# Antibody recognition of a DUF6894 protein from Bosea

An aspartate on a β-strand marks the site on this target, a DUF6894 domain-containing protein from an unclassified Bosea. The starting antibody Fv lays its CDR-H1 backbone against this residue, while CDR-H2 and CDR-H3 meet a nearby helical surface where leucines sit among acidic side chains. All structures and binding effects described here are computed rather than measured, and they may be mistaken.

Target sequence: MPLYRFAVTDGQHLDRTDAIELSSETVAVKEAHRALAELIADLPNGARAELRISVENETGEAIYQAQLTFRGEAIFAGREKDGETKL

Starting Fv: VH: QVQLVQSGAEVKKPGSSVKVSCKASGGGYYMYAISWVRQAPGQGLEYLGEVKPFSGKTNYNKKFKGRVTITADKSTSTAYMELSSLRSEDTAVYYCARGSALENLGSPEQMYWGQGTMVTVSS VL: DVVMTQSPLSLPVTLGQPASISCRSSQSLLDSDGDNYLNWFQQRPGQSPRRLIYKASTLDSGVPDRFSGSGSGTDFTLKISRVEAEDVGVYYCMQTLQLPYTFGQGTKLEIK

The predicted pose of the binder on its target:
């Protein structure tokens, strides 16, 4: 099976996986999208992220790139009290 | 080459706290989970918890009931484990380890361990 | 919590002979993806643990092929086909299916 690597950056840090066996470039692209989604899944409320992922083939050439910009915010209908202490 | 370097040995009194650092170098950091495992003298291994440095999300072993706090600093590639309300039975070597945080990538990534930090709790 | 039980706890072996270590979990470690989330670690005296096997049967990079893992569900086995002097240490199974992750008690392998 072909080998792929994934390089992820947030603009300040670059992470790169070990080589991973995947059946095709189409599958590698899907895994790149899922990787971006997994990275943002645990972000706290109000988080913002800008991520870029590159799919690299066996020779180290980038064959696909995707960018994700995420911004989450709470929408306060009726506004709840803030700072109320329990215990 | 990826390395995890932990802070030096500590001697603590019962009731105090200890904070152990784990600095990653030579490879990726924030896309992975940093886990903490301890080993009391002559005993087996015990999982404490983990942090995912990108999100700051943590998972803890409930055995420690909030005595453990695990954090990560992306800017310094350093994870921290703080254990409070120390008891003599907390005397152990504390290890950090880097494992995969991304389950959907399908391949296991090479696992790296820190050298261990001895924490001795004595009166 | 998932309880991991190893046997034997002490394993004296003659050089060149096979060794076998059993690990049993209190719950199935077989996930819906078809994988068993069971790892084997080796800890040599004075060293950090080293992963040998992940997902029950897959050798980690750089691990000699005299090591093998087998089993599924709740019963797992680590085998060493021919024990060498460098194999001395404590061996742990660990489940990674359910938090908190848990280890077996360890099996101390010694050369007799």
């Amino acid at each position: 099976m072909p080998l792929y690597r994934f390089a992820v950056t947030d603009g300040q840090h670059l992470d790169r996986t070990d080589a991973i066996e995947l059946s095709s470039e189409t599958v590698a692209v899907k895994e790149a999208h899922r990787a971006l989604a997994e990275l943002i899944a645990d972000l706290p409320n109000g988080a913002r992220a800008e991520l870029r992922i590159s799919v690299e083939n066996e020779t180290g050439e980038a064959i696909y790139q995707a960018q994700l910009t995420f911004r989450g915010e709470a929408i306060f209908a009726g506004r709840e009290k803030d700072g109320e202490t329990k215990l | 080459q990826v390395q995890l370097v932990q802070s030096g040995a500590e001697v603590k009194k019962p009731g105090s706290s200890v904070k152990v650092s784990c600095k990653a170098s030579g490879g990726g950091y924030y896309m992975y989970a940093i886990s903490w495992v301890r080993q009391a003298p002559g005993q087996g291994l015990e999982y404490l918890g983990e942090v995912k440095p990108f999100s700051g999300k943590t998972n803890y072993n409930k055995k420690f009931k909030g005595r453990v706090t695990i954090t990560a600093d992306k800017s310094t590639s350093t994870a921290y484990m703080e254990l409070s309300s120390l008891r003599s039975e907390d005397t152990a070597v504390y290890y950090c380890a880097r494992g995969s945080a991304l389950e959907n990538l399908g391949s296991p990534e090479q696992m790296y361990w820190g050298q261990g930090t001895m924490v001795t709790v004595s009166s | 919590d998932v309880v991991m039980t190893q046997s034997p706890l002490s394993l004296p072996v003659t050089l060149g002979q096979p060794a076998s270590i059993s690990c049993r979990s209190s719950q199935s470690l077989l996930d819906s993806d078809g994988d068993n989330y069971l790892n084997w670690f080796q800890q040599r005296p004075g060293q950090s643990p080293r992963r040998l096997i992940y997902k029950a049967s897959t050798l980690d990079s750089g691990v000699p092929d005299r090591f093998s893992g087998s089993g599924s569900g709740t019963d797992f086995t680590l085998k060493i086909s021919r024990v060498e002097a460098e194999d001395v240490g404590v061996y742990y199974c660990m489940q990674t299916l359910q938090l908190p992750y848990t280890f077996g008690q360890g099996t101390k392998l010694e050369i007799k």

Antibody residues are labelled HC for the heavy chain or LC for the light chain, and are numbered sequentially along each chain. Residues without a chain label, such as that aspartate, D15, belong to the target. Each mutant is made from the best design so far and compared with it.

## HC A101N

Replacing alanine with asparagine at HC position 101, in CDR-H3, leaves the ranking about the same. The alanine only grazes target E38, and the larger, polar amide does no more. Elsewhere, HC Y30 gains a hydrogen bond to H13, while HC M31 loses its packing on D15 and HC L102 its packing on L39. These exchanges bring no clear net benefit, and the starting design stays.

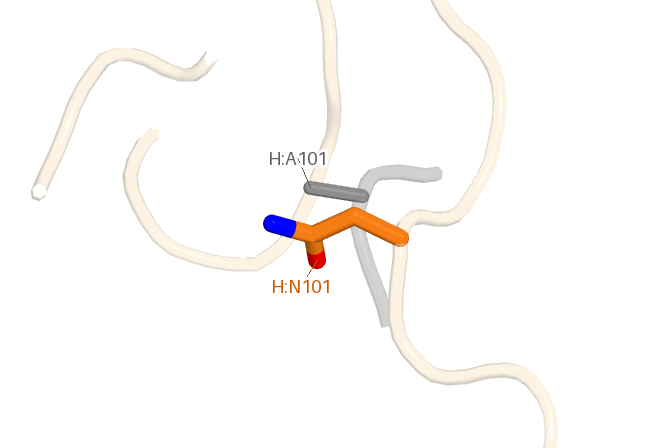
HC A101N has no target residue near enough to draw; in the close-ups, the old side chain is gray, the new one orange and target residues blue. In every panel, a dashed line is a polar contact in that particular model; only those that persist from model to model count as bonds in the text.

## HC L102D

The mutant with aspartate at the next CDR-H3 position ranks lower. HC L102 rests against E38 and L39 on the target helix. With aspartate there, the antibody cannot be placed reliably, so the new contacts are unknown. A likely explanation is that the replacement removes a nonpolar partner for L39 and brings a negative charge toward E38. The leucine is retained.

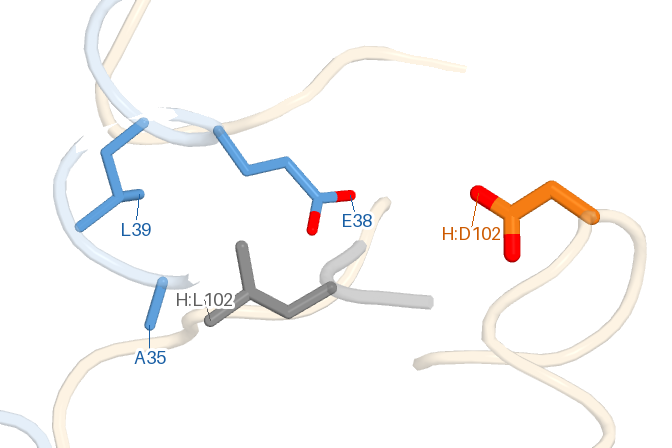
HC L102D is laid onto the earlier design's pose, beside target A35, E38 and L39.

## HC E103K/S107L

Two CDR-H3 replacements, glutamate to lysine and serine to leucine, are together predicted to stabilize the complex. HC residue 103 hydrogen-bonds to E38 through its backbone both before and after, and HC residue 107 has no lasting contact in either form. HC N104 even loses its packing on R34, and HC L105 its packing on I20.

The contacts therefore do not explain the gain. Removing a carboxylate near E38 may relieve repulsion, but neither replacement is tested alone, so the credit belongs to the pair. Both are carried forward.

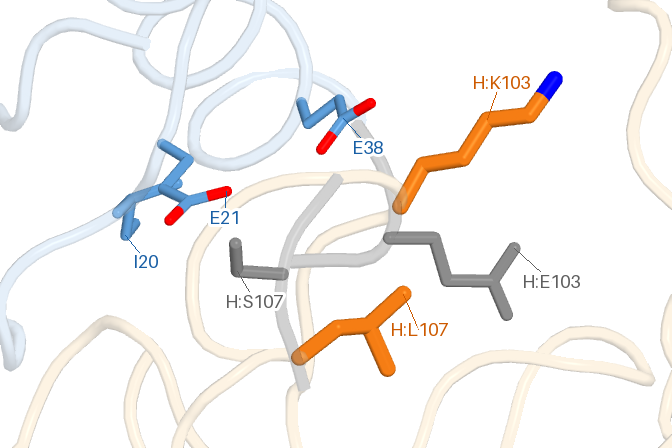
HC E103K/S107L is shown with target I20, E21 and E38.

## HC F54P

Proline in place of the CDR-H2 phenylalanine is predicted to destabilize the complex severely. The ring of HC F54 lies on a hydrophobic patch formed by L39, L43 and L51, whereas proline keeps no consistent hold on the target. Packing is also lost between HC S55 and L43, and between HC M31 and R16.

Proline is probably too small to cover the leucines, and its constrained backbone may distort the loop as well. The phenylalanine stays.

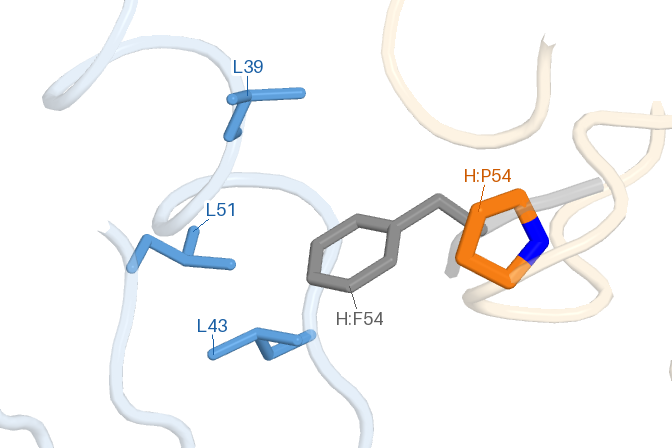
HC F54P is shown against target L39, L43 and L51.

## HC K103P

With proline replacing the recently introduced CDR-H3 lysine, the ranking hardly moves. The backbone hydrogen bond to E38 gives way to packing on the same residue, consistent with proline having no amide hydrogen to donate. The antibody also shifts. HC K52 gains packing on D42, and framework residue HC K74 forms a salt bridge with D10 and leans on H13. In exchange, HC Y30 leaves V8, and HC L102 leaves E38 and L39.

A positive charge thus seems dispensable at this position, although the rearrangement may conceal a local cost. The best design so far keeps its lysine.

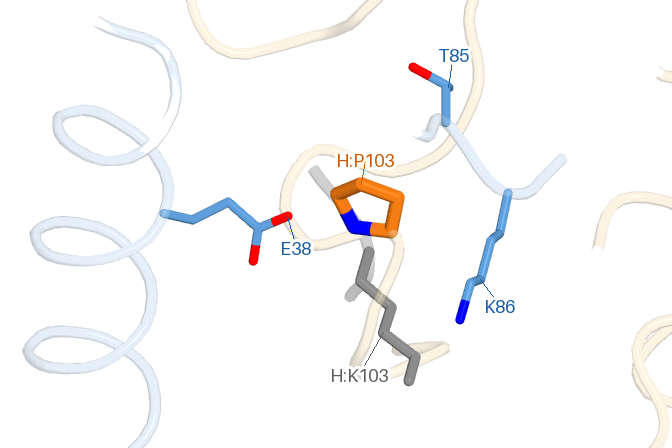
HC K103P appears with target E38, T85 and K86.

## HC K52L

Exchanging this CDR-H2 lysine for leucine lowers the ranking. HC K52 forms a salt bridge with D42, which the leucine only brushes, and HC Y30 also loses its packing on V8. Leucine offers neither the reach nor the charge of lysine, so the missing ion pair is the likely cause. The replacement is dropped.

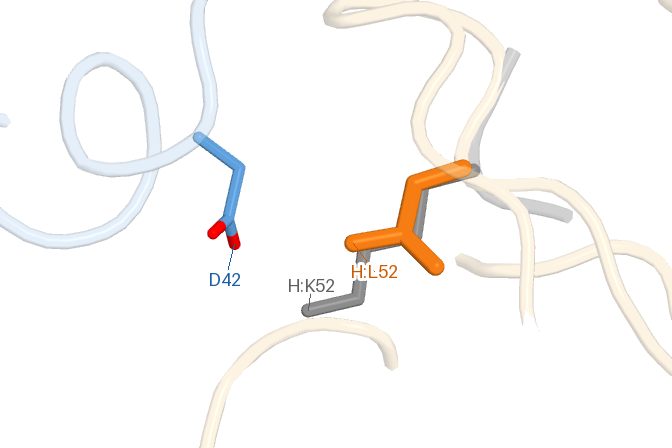
HC K52L is shown beside target D42.

## HC S55F

A phenylalanine in place of the CDR-H2 serine is predicted to destabilize the complex. HC S55 sits against D42 and L43, and the ring keeps those contacts while extending to L39 and L51. Other contacts appear too: HC F54 reaches V8, HC K74 rests on H13, and HC Y32 hydrogen-bonds to the backbone of D18.

The losses fall on HC Y30, which gives up its packing on V8 and D10 and a hydrogen bond to D10. The added bulk may crowd CDR-H1 out of part of its site, so that more contact at one position makes a poorer fit overall. Serine is retained.

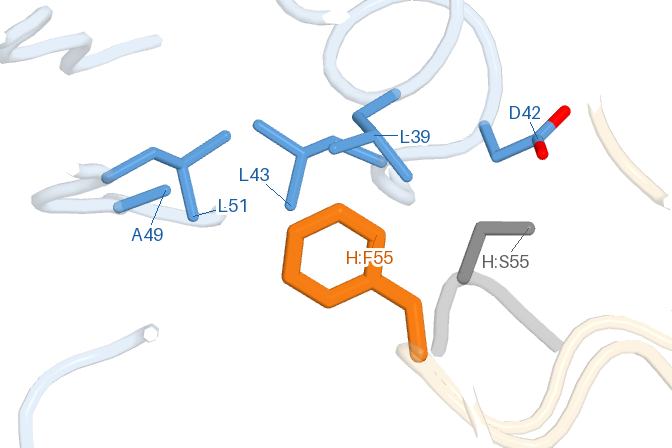
HC S55F is shown among target L39, D42, L43, A49 and L51.

## HC K57Y

The mutant carrying tyrosine at HC position 57, also in CDR-H2, ranks about level with the best design so far. The lysine lies against D42 and forms a salt bridge with it, while the tyrosine makes no persistent contact. Set beside HC K52L, this suggests that salt bridges to the same aspartate can differ in value, with HC K52 the more important partner. The tyrosine is not adopted.

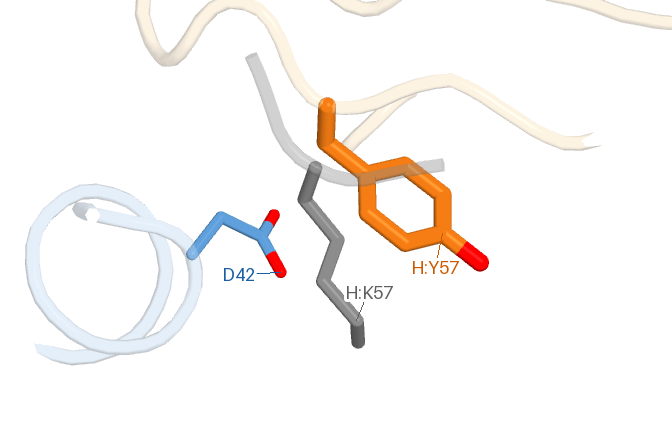
HC K57Y is shown with target D42.

## HC Y30I

Replacing this CDR-H1 tyrosine with isoleucine gives a mutant that ranks higher. In the best design so far, HC Y30 touches V8, T9, D10, H13, D15, L39 and L51, and hydrogen-bonds to both the side chain and backbone of D10. Isoleucine gives up those hydrogen bonds and the reach to L51, but preserves the remaining packing and the backbone hydrogen bond to D15. Meanwhile, HC L102 gains contact with A35, and HC M31 loses contact with R16.

A compact, branched side chain may fit this surface more comfortably, and the tyrosine's hydrogen bonds may not repay the cost of taking its hydroxyl out of water. HC I30 is carried forward.

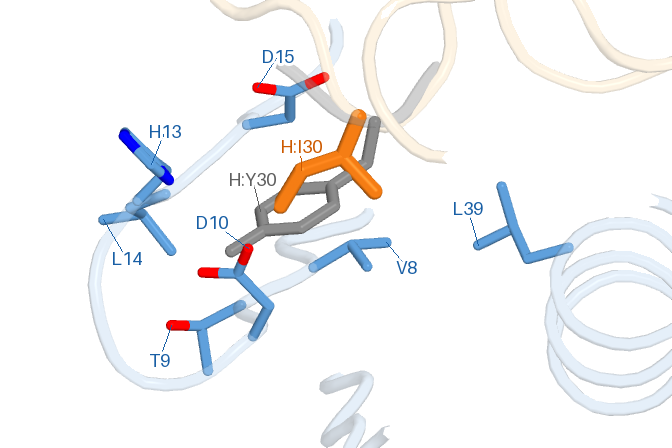
HC Y30I is shown with target V8, T9, D10, H13, L14, D15 and L39.

## HC G106S

Serine in place of this CDR-H3 glycine has little effect on predicted stability. The glycine has no regular target partner, and serine just skims I20. HC N104 gains a backbone hydrogen bond to E38 but stops packing on E31. HC E109 loses its hydrogen bond to the D18 backbone, and also escapes the nearby negative charge of that residue. Gains and losses appear to cancel, and glycine remains.

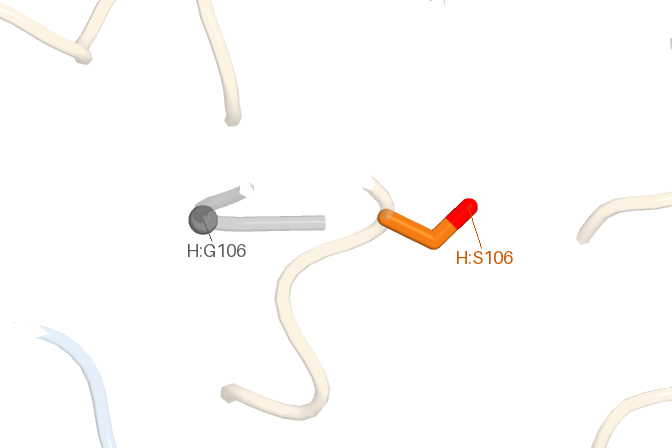
HC G106S is shown with the old binder laid onto the new pose and no target residue close enough to draw.

## HC Y32R

Arginine replacing tyrosine at HC position 32, in CDR-H1, is predicted to stabilize the complex. Where the tyrosine simply rests against D15, arginine forms a salt bridge with it and a hydrogen bond to the backbone of R16. The pose adjusts, bringing HC E109 against T17. Lost along the way are the backbone hydrogen bond from HC Y29 to D15, the packing of HC I30 on H13, and a hydrogen bond between HC N104 and E31.

A guanidinium group can pair with a carboxylate while donating to a neighboring carbonyl, and that match plausibly outweighs the losses. This mutant becomes the best design so far.

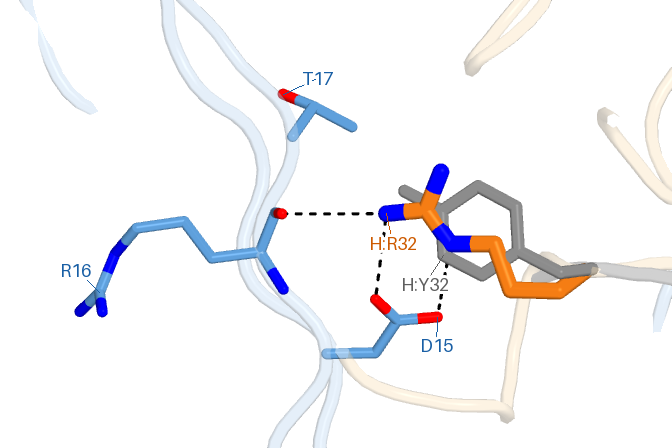
HC Y32R is shown alongside target D15, R16 and T17.

## HC P108L

The ranking is essentially unchanged when leucine replaces this CDR-H3 proline. Proline makes only glancing contact with I20, whereas leucine settles against it. With a shift in pose, HC E109 also reaches I20, and HC N104 recovers its hydrogen bond to E31. The contacts do not reveal why these additions bring no clear advantage. Proline is kept.

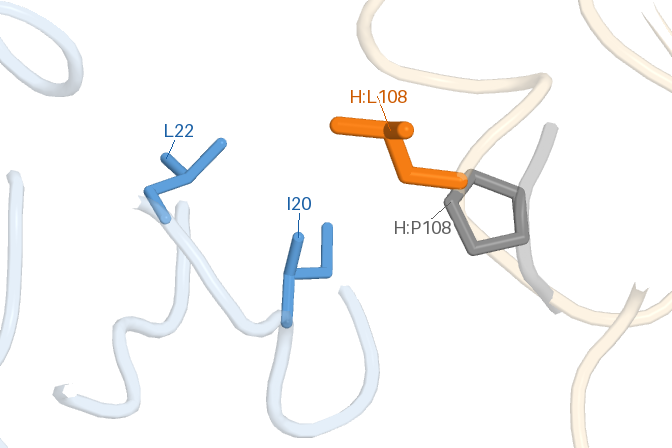
HC P108L appears beside target I20 and L22.

## LC L97I

Swapping leucine for its isomer isoleucine in CDR-L3 is predicted to be about neutral. Neither side chain has a sustained contact with the target, which fits a modelled interface built from the heavy chain. The light chain is left as it was.

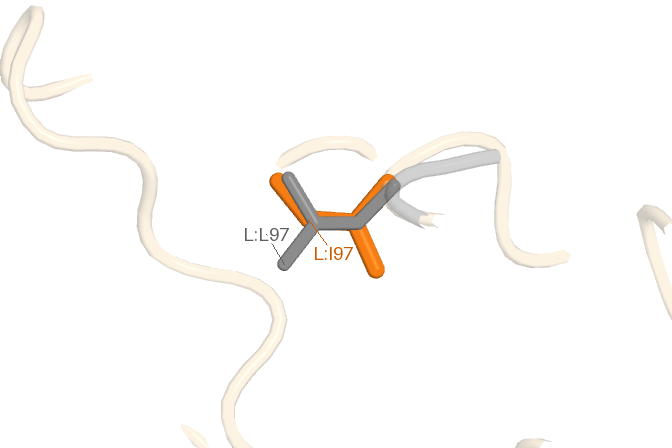
LC L97I is shown with no target residue within drawing distance.

## HC L105E

The mutant with glutamate at HC position 105, in CDR-H3, ranks far lower. The leucine nestles against F6 and A35, bridging a strand and a helix of the target. Glutamate loses both contacts and only grazes E38, and the antibody takes up a different pose. Burying a carboxylate on nonpolar surface is costly, particularly near another acid, and this probably makes the earlier arrangement unfavorable. The leucine stays.

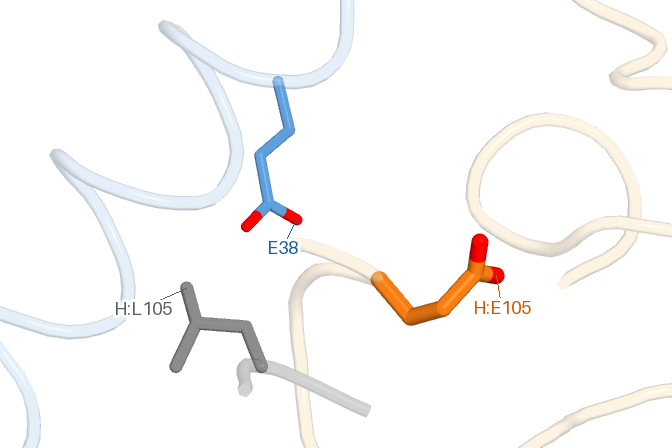
HC L105E is shown with target E38, the old binder laid onto the new pose.

## HC Y29F

Changing this CDR-H1 tyrosine to phenylalanine, which removes only the hydroxyl, is predicted to destabilize the complex. HC Y29 hydrogen-bonds to D10 and lies against H13. Phenylalanine does neither and makes just a faint contact with D15, while the pose shifts and HC P108 comes to rest on I20. The hydroxyl's bond to D10 seems to hold the ring in place against H13. Tyrosine is retained.

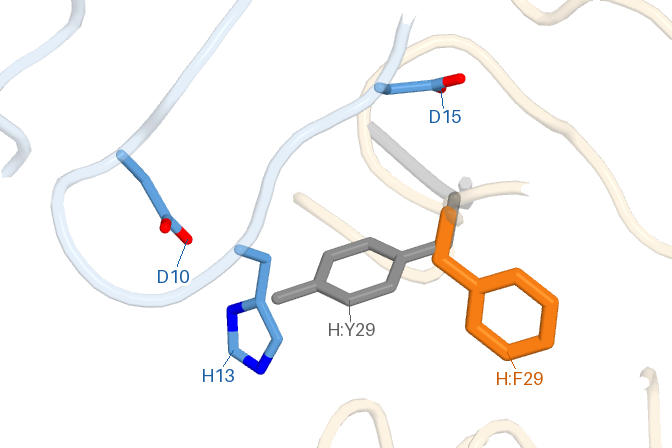
HC Y29F is shown with target D10, H13 and D15.

## The resulting design

The best design overall is HC Y30I/Y32R/E103K/S107L, with an unchanged light chain. It ranks far higher than the starting Fv, and its interface is predicted with confidence.

Final Fv: VH: QVQLVQSGAEVKKPGSSVKVSCKASGGGYIMRAISWVRQAPGQGLEYLGEVKPFSGKTNYNKKFKGRVTITADKSTSTAYMELSSLRSEDTAVYYCARGSALKNLGLPEQMYWGQGTMVTVSS VL: DVVMTQSPLSLPVTLGQPASISCRSSQSLLDSDGDNYLNWFQQRPGQSPRRLIYKASTLDSGVPDRFSGSGSGTDFTLKISRVEAEDVGVYYCMQTLQLPYTFGQGTKLEIK

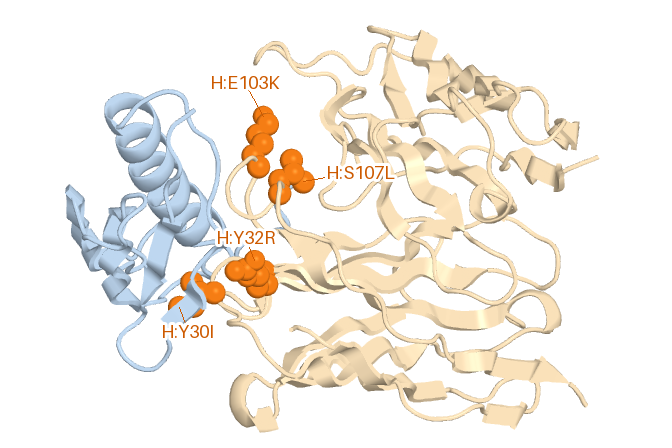
The whole final complex is shown with the target in pale blue, the binder in pale orange and the side chains that differ from the start as orange spheres.

## What this target wants from a binder

The predictions favor a CDR-H1 fitted closely around target D15, with backbone hydrogen bonds from HC I30 and HC M31 and a salt bridge from an arginine at HC position 32. At HC position 30, which spans V8 and L39, compact isoleucine is preferred to tyrosine. At HC position 29, tyrosine is preferred to phenylalanine, apparently because its hydroxyl reaches D10.

On the helical side, they favor hydrophobic side chains on the nonpolar patches: HC F54 over L39, L43 and L51, HC L102 against A35, E38 and L39, and HC L105 on F6 and A35. Target D42 is best served by keeping the lysine at HC position 52, while HC K57 is more readily replaced. HC K103 and HC L107 are favored as a pair, with their separate roles unresolved.

The predictions argue against acids in place of HC L102 or HC L105, proline in place of HC F54, and a bulky ring in place of the small HC S55. Extra contact with I20 brings no clear predicted gain, so the priority is to cover the central hydrophobic patches and give D15 and D42 well-placed positive partners.